# Mutating a nanobody against a Pseudomonadaceae DUF2190 family protein

This site asks a binder to cover greasy side chains while accommodating charges of both signs close by. On the target, a DUF2190 family protein from Pseudomonadaceae, the surface mixes strands with loops, and leucine, isoleucine and proline with aspartate, glutamate and arginine. Burying the first group usually pays, while burying the second without a partner usually costs. Every structure and binding effect described here is computed, not measured.

Target: MSAQASKTREGEVLPIVSPGASRGKSALIQGTAFTSDVIQGEALYIFCQSLIHLAEGNTVSDTDAPIDARGGCYLNANRGRQVSVKLLAGEEPATVWIHEVR

Starting nanobody: QVQLQESGGGLVQAGGSLRLSCAAAGRLSSNALIGWFRQAPGKEREFVGTMALRDGKTYYADSVKGRFIISRDNAKNTVYLQMNSLKPEDTAVYYCAAIGIDRRRGELYIYWGQGTQVTVSS

Modelled complex:
């Protein structure tokens, strides 16, 4: 029972590990930035249905690299740091999901 | 590896138009963006606009919205920046960049072109 209960649809992405700790979830709107929780691992999974600017640290601006995470993406991350995101100008509001990969 | 070559810069009078080209050689991931940036003397590099290669959707900085248009040709190896209603404050070195995430390693990459000078005289 417990072995069967640990097998969820979320686990289909990572067959032998936990689904990865959330480091942030935010409903982004134009003009707002979101900063993740402090990273405790070495890689993140990021998904957002709109394009976002992304920067390491607790600030992000329109000069930071835009990324296309609409299919989800994996990024190397530095333990003890954070990442910040905001929508590209003109993007529709969208939720961003930031998880560790373990 | 991706190599980028800008062309089309030059001197133009205020109110005029200029079209920059960004030719890409090499393999780009499906989630790559081709971005345009500019840097005026003594200032930080500033985002101008970008095109997502997945679906051709475009985005522009507020300072150029309505005046600049990003497009790409049928060959999909060249992205253009059409600059209309140019102003002296548009004077800068313009760079294209390929921005993406390496599918194998999950690493953000940015490949820069060498830049092309745009000078707008009054």
């Amino acid at each position: 029972m417990s072995a069967q209960a640990s097998k969820t649809r979320e686990g289909e992405v990572l067959p032998i590990v936990s689904p990865g700790a959330s480091r942030g979830k935010s409903a982004l709107i134009q003009g707002t930035a979101f900063t993740s929780d402090v990273i405790q691992g070495e890689a993140l999974y990021i998904f957002c249905q709109s394009l976002i600017h992304l920067a390491e640290g607790n600030t992000v601006s329109d000069t930071d690299a835009p990324i296309d995470a609409r299919g989800g993406c994996y990024l190397n991350a530095n333990r003890g740091r954070q990442v910040s995101v905001k929508l590209l100008a003109g993007e529709e509001p969208a939720t961003v999901w930031i998880h560790e990969v373990r | 590896q991706v190599q980028l070559q800008e062309s089309g810069g030059g001197l133009v009078q205020a109110g005029g138009s200029l079209r920059l080209s960004c030719a890409a050689a090499g393999r780009l991931s499906s989630n790559a963006l081709i971005g345009w940036f500019r840097q005026a003397p003594g200032k930080e590099r500033e985002f101008v606009g970008t095109m997502a290669l997945r679906d051709g959707k475009t985005y522009y900085a507020d300072s150029v919205k309505g005046r600049f248009i990003i497009s790409r040709d049928n060959a999909k190896n060249t992205v253009y920046l059409q600059m209309n209603s140019l102003k002296p404050e548009d004077t800068a070195v313009y760079y294209c960049a390929a921005i993406g995430i390496d599918r194998r390693r999950g690493e953000l990459y940015i490949y820069w072109g060498q830049g092309t000078q745009v000078t707008v005289s009054s």

Numbering runs sequentially along each chain rather than following an antibody scheme. All mutations are in the nanobody, and each trial is compared with the working design, meaning the best so far.

## Trial 1: L33D + R54E + I99T

L33D + R54E + I99T ranks lower than the starting design, and the variant has no reliable modelled placement. L33 in CDR1 originally rests against target P66 and I67, and I99 in CDR3 against that same proline. Making both polar plausibly costs more than R54E in CDR2 could gain by removing a positive charge near target R70.

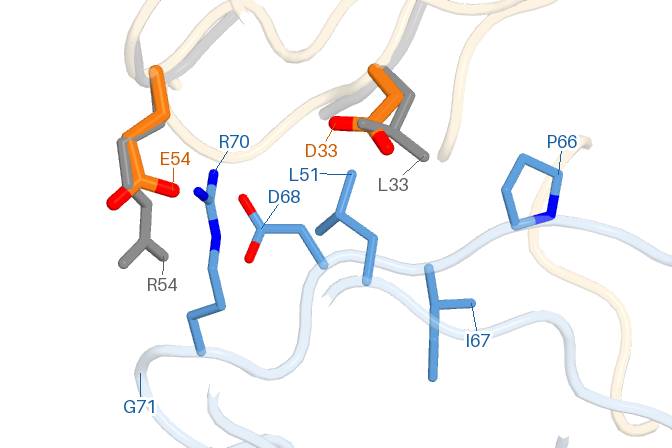
L33D and R54E overlaid on the earlier pose near target P66, I67 and R70, with old side chains gray, new ones orange and target residues blue. These views use one predicted model apiece and draw its polar contacts as dashes; the text follows the consensus of the predictions, so the two can differ.

## Trial 2: S29P + A52L

Predicted binding is weaker with S29P + A52L. S29 in CDR1 has no lasting target contact, while A52 in CDR2 grazes target L51, D68 and R70. Leucine may crowd that spot, but the new complex is too uncertain to tell.

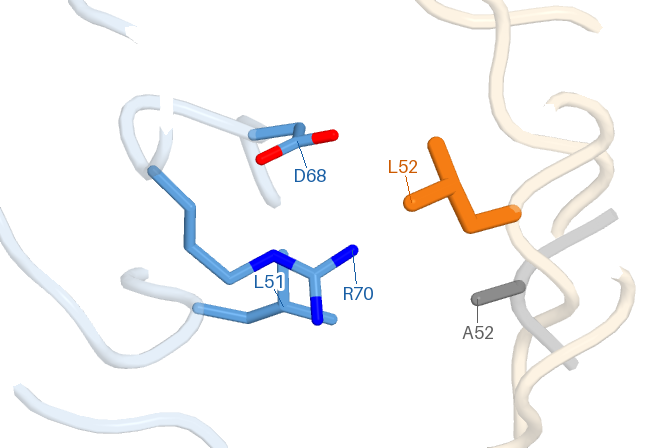
A52L beside target L51, D68 and R70.

## Trial 3: K57L + I99T

K57L + I99T is expected to be a weaker binder, and its position on the target is unresolved. Leucine cannot keep the salt bridge from K57 in CDR2 to target E91, and threonine offers target P66 less hydrocarbon than I99 does. Either loss could matter.

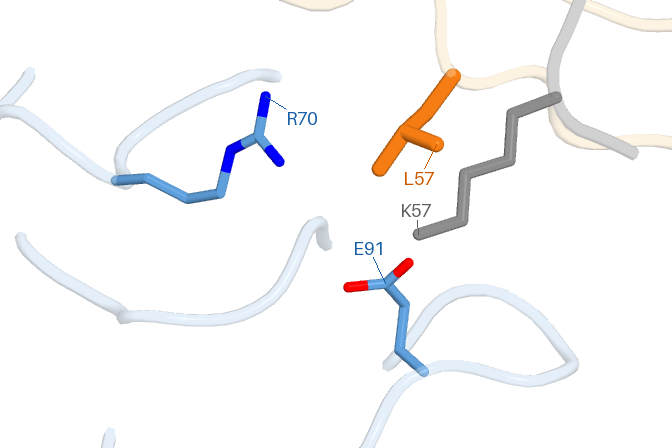
K57L with target R70 and E91.

## Trial 4: R105E

R105E alone ranks lower. R105 in CDR3 only brushes target N76, yet reversing its charge leaves no dependable pose. That faint contact does not explain the result.

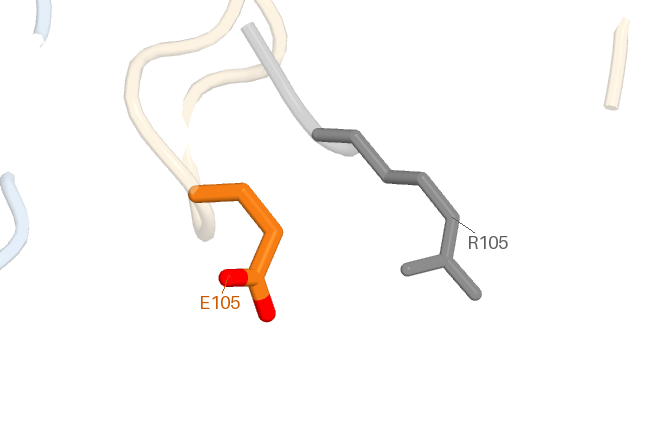
R105E, with no target residue close enough to draw.

## Trial 5: N31G + D55N

With N31G + D55N, predicted binding is weaker and the binding mode is uncertain. Glycine removes the CDR1 side chain lying against target D68. Asparagine keeps the shape of D55 in CDR2 but lacks the charge for its salt bridge to target R70.

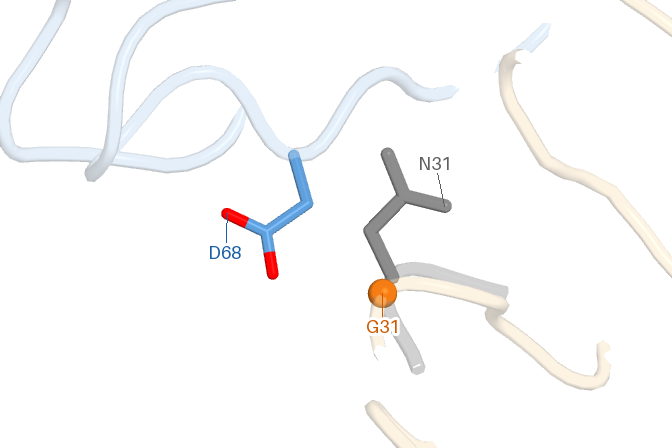
N31G beside target D68.

## Trial 6: N31L + D55I

N31L + D55I also ranks lower, with no trustworthy placement. In the starting pose, these hydrocarbon side chains would face target D68 and R70, probably shielding those charges from water without offering a polar partner.

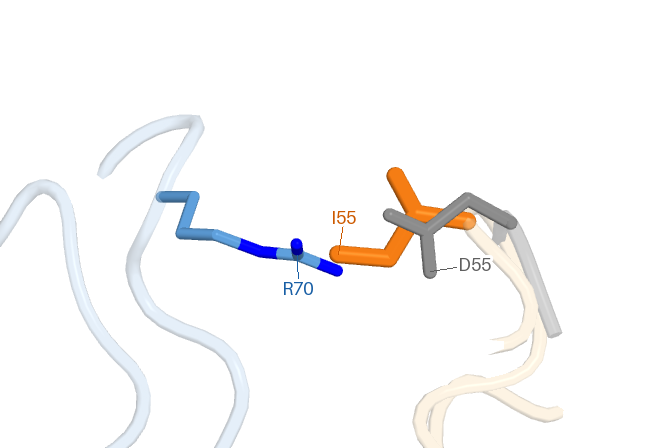
D55I overlaid on the earlier pose near target R70.

## Trial 7: N31R + L33Y + I101E

The N31R + L33Y + I101E variant is expected to be a weaker binder. Arginine could in principle pair with target D68, but tyrosine adds bulk at target P66 and I67, and glutamate replaces the CDR3 isoleucine covering target C73 and L75. Without a settled pose, these effects cannot be separated.

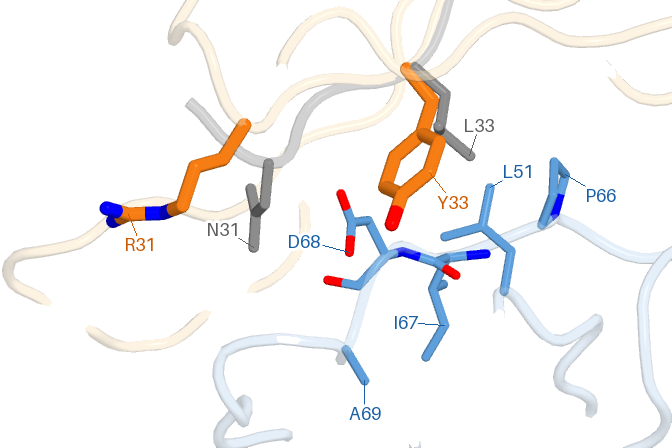
L33Y and N31R overlaid on the earlier pose near target P66, I67 and D68.

## Trial 8: D55Q + Y59H + E107M

Predicted binding is weaker for D55Q + Y59H + E107M, whose orientation is unclear. Glutamine gives up the charge pairing with target R70, and histidine shrinks the CDR2 ring that lies against target L51, L88 and E91. E107 in CDR3 has only marginal contact with target Y74, L75 and N76.

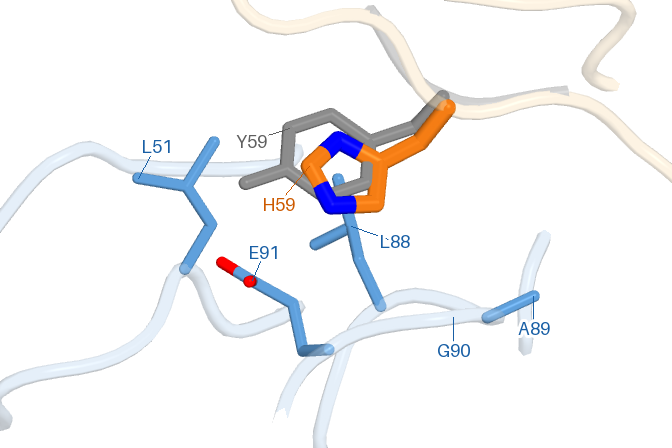
Y59H overlaid on the earlier pose near target L51, L88 and E91.

## Trial 9: R54E + G106E

R54E + G106E ranks lower and yields no credible complex. Glutamate at 54 looks complementary to target R70, but it comes with a change to G106 in CDR3, whose backbone hydrogen-bonds to the backbone of target N76. A carboxylate there may sit poorly beside target Y74 and L75.

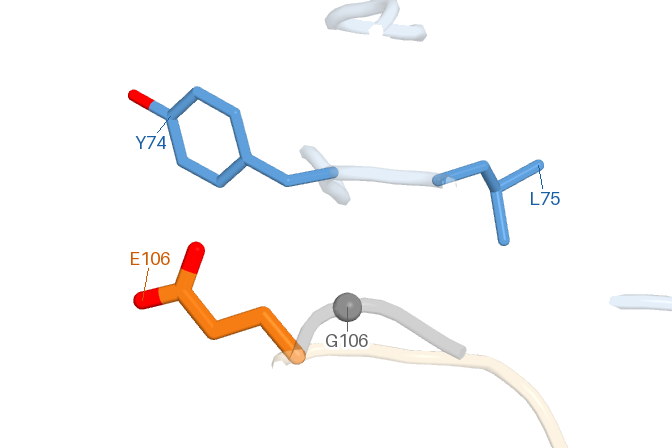
G106E overlaid on the earlier pose near target Y74 and L75.

## Trial 10: A52Y + D55E + E107D

A52Y + D55E + E107D is expected to be a weaker binder, with its placement in doubt. Both acid swaps keep their charge but change their reach, which could disturb the bridge from D55 to target R70. Tyrosine may also be too large where A52 skims target L51, D68 and R70.

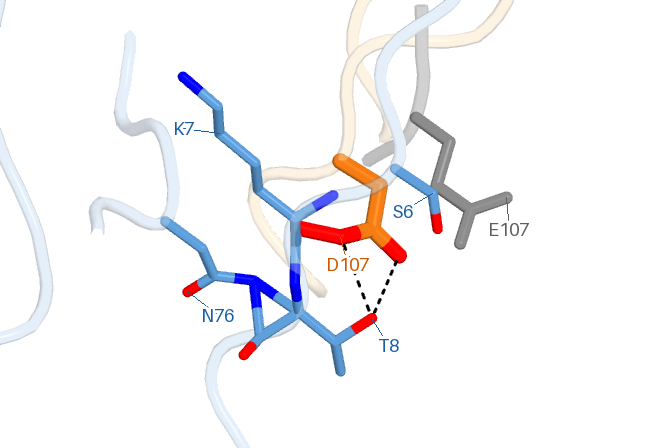
E107D near target S6, K7, T8 and N76.

## Trial 11: N31F + I99V + L108H

N31F + I99V + L108H ranks lower. It puts an aromatic ring where N31 meets target D68, trims the side chain against target P66, and makes the CDR3 contact with target A65 more polar. No firm pose emerges to show which matters.

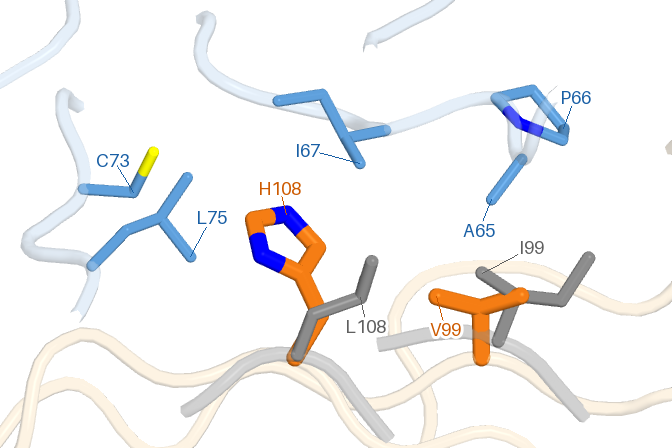
L108H and I99V overlaid on the earlier pose near target A65, P66 and I67.

## Trial 12: Y59R

Predicted binding is stronger with Y59R. The tyrosine lies against target L51, L88 and E91. Arginine instead forms a salt bridge with target E91, hydrogen-bonds to the backbone of target G90, and rests against both. A long, positive hydrogen-bond donor appears to suit this acidic loop, and here the gain belongs to a single mutation. Y59R enters the working design.

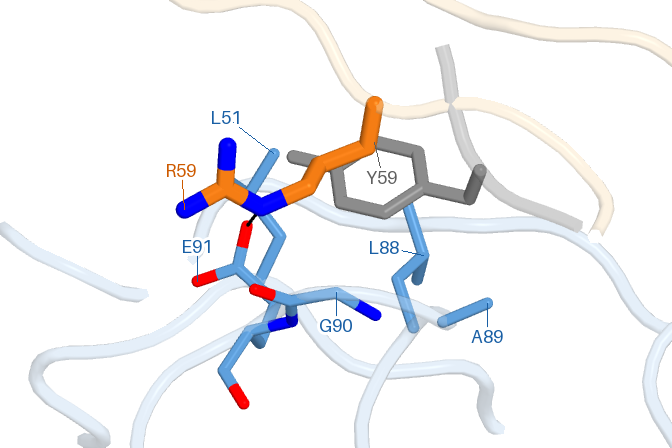
Y59R with target L51, L88, G90 and E91.

## Trial 13: G106E + L108A

G106E + L108A ranks far lower than the new working design and cannot be placed reliably. Glutamate again occupies the position that pairs with the backbone of target N76, while alanine shortens a leucine lightly touching target A65, I67 and L75. Both losing G106E variants carry another mutation, so the case against the acid is only suggestive.

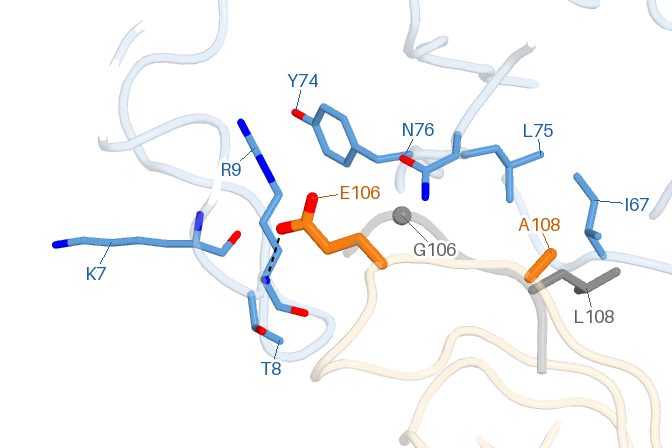
G106E and L108A near target I67, Y74, L75 and N76.

## Trial 14: A52P + G106W

A52P + G106W is expected to be a much stronger binder. W106 keeps the backbone hydrogen bond to target N76 and adds a ring against target A43, Y74, L75 and V101. This largely nonpolar strand surface plausibly welcomes an indole more than a carboxylate. P52, like the alanine, only skims the target, though it might stiffen CDR2, and its share of the gain is unknown.

Elsewhere, framework F37 meets target P66, and R59 reaches target L51 while moving near target R70 and losing its bond to target G90. K57 moves away from target R70 and loses its bridge to target E91. Both mutations are carried forward.

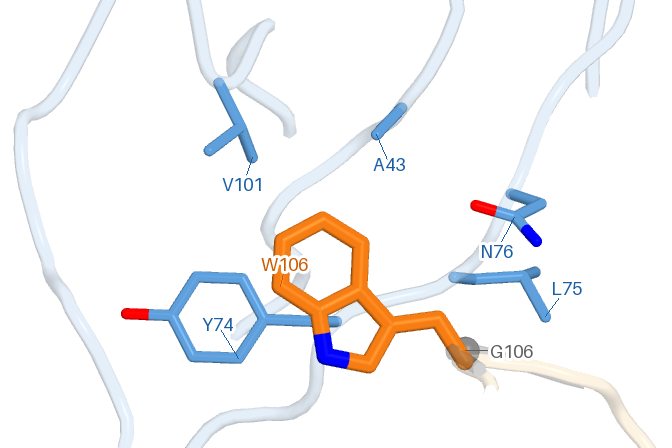
G106W with target A43, Y74, L75, N76 and V101.

## Trial 15: P52W + R59S + R104T

Predicted binding is much weaker with P52W + R59S + R104T. W52 gains contact and a hydrogen bond with target D68, and K57 regains its bridge to target E91. However, S59 offers only a hydrogen bond to that glutamate, in place of arginine's salt bridge and packing. L33 also loses contact with target D68, and F37 with target P66, suggesting that the bulky tryptophan may shift the interface. CDR3 position 104 has no lasting contact either way.

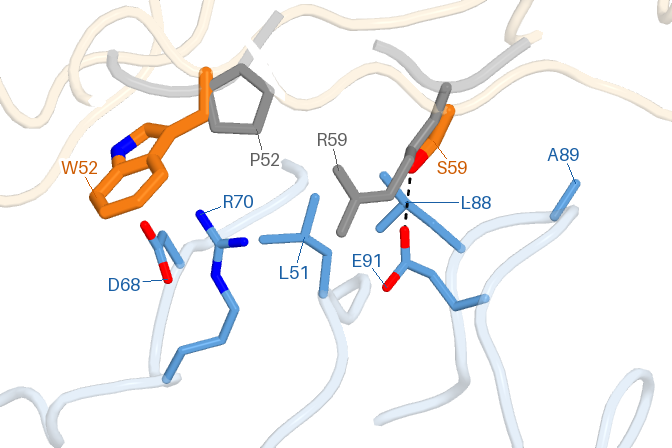
R59S and P52W near target L51, D68, R70 and E91.

## Trial 16: S29P + L53V + G100W

S29P + L53V + G100W ranks higher, and all three join the working design. These positions, in CDR1, CDR2 and CDR3 respectively, make no persistent target contact before or after, so contacts do not explain the gain. Loop shape is one possibility. S29P also appears in the losing trial 2, so it is compatible with a gain but not proven helpful.

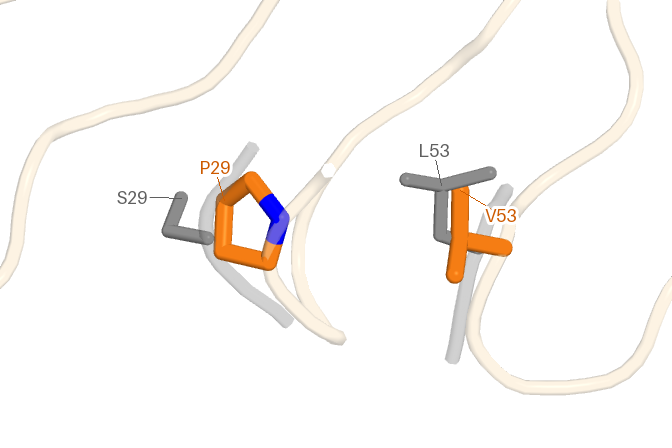
S29P and L53V, with no target residue close enough to draw.

## Trial 17: D102F + R103N

D102F + R103N is expected to be a much weaker binder. N103 gains a hydrogen bond to the backbone of target Y74, where the arginine had no stable contact, while F102 loses the aspartate's light touch on that tyrosine. These small changes do not account for so large a drop; altered CDR3 conformation might.

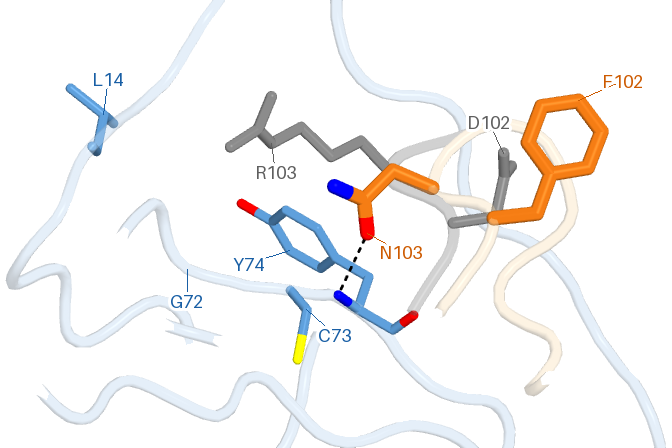
R103N and D102F near target L14, G72, C73 and Y74.

## Trial 18: T50D

T50D alone ranks far lower. T50 in CDR2 sits at the edge of target L51 and L88, and the aspartate at the edge of target P66 and L88. L33 loses contact with target L51 and framework F47 with target L88, while R59 moves toward that leucine and away from target R70. A charge in these greasy surroundings probably disrupts the neighbouring packing.

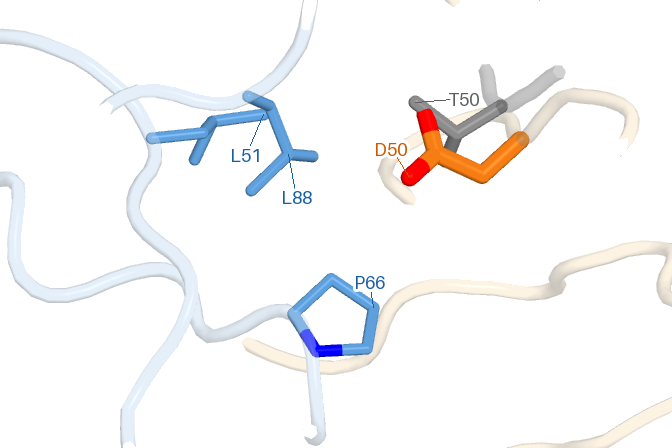
T50D with target L51, P66 and L88.

## Trial 19: D102S + R105K

Predicted binding is essentially unchanged by D102S + R105K, and the working design stays as it is. Serine grazes target Y74 as aspartate does. Lysine preserves both the positive charge and the backbone hydrogen bond that R105 now makes to target N76.

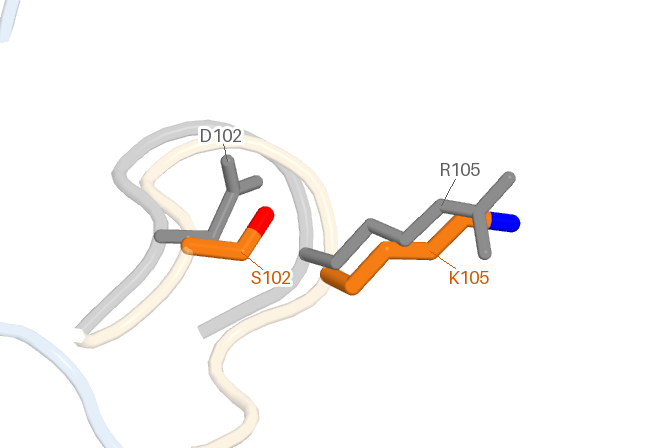
R105K and D102S, with no target residue close enough to draw.

## The final design

The best design comes from trial 16 and carries S29P + A52P + L53V + Y59R + G100W + G106W. It ranks far higher than the start, and its interface is predicted with confidence.

Final nanobody: QVQLQESGGGLVQAGGSLRLSCAAAGRLPSNALIGWFRQAPGKEREFVGTMPVRDGKTRYADSVKGRFIISRDNAKNTVYLQMNSLKPEDTAVYYCAAIWIDRRRWELYIYWGQGTQVTVSS

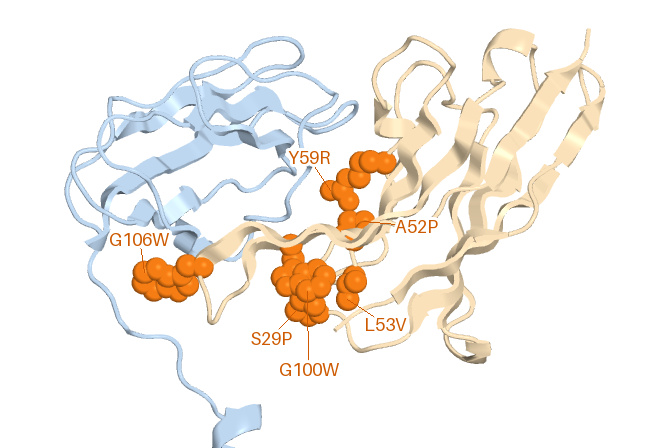
The final complex, with the target pale blue, the nanobody pale orange and side chains that differ from the start as orange spheres.

## What this target wants from a binder

The predictions favor a hydrophobic centre. Nanobody L33, F37 and I99 gather around target P66, I101 covers target I67, C73 and L75, and F47 meets target H53 and L88. Beside them, a large aromatic at 106 covers target A43, Y74 and L75, while the backbone at 105 and 106 bonds to target N76.

Around that centre, they favor matched charges: arginine at 59 for target E91 and, less directly tested, aspartate at 55 for target R70. Arginine or lysine appears to serve at 105, and a compact residue at 52.

The clearest things to avoid are acids at 50 and 105, each of which ranks lower on its own. Combined mutations also caution against an acid at 106, bulk at 52 and polar replacements at 33, 99 or 101. An added hydrogen bond is not enough to recommend a mutation, since variants that gain one can still rank far lower.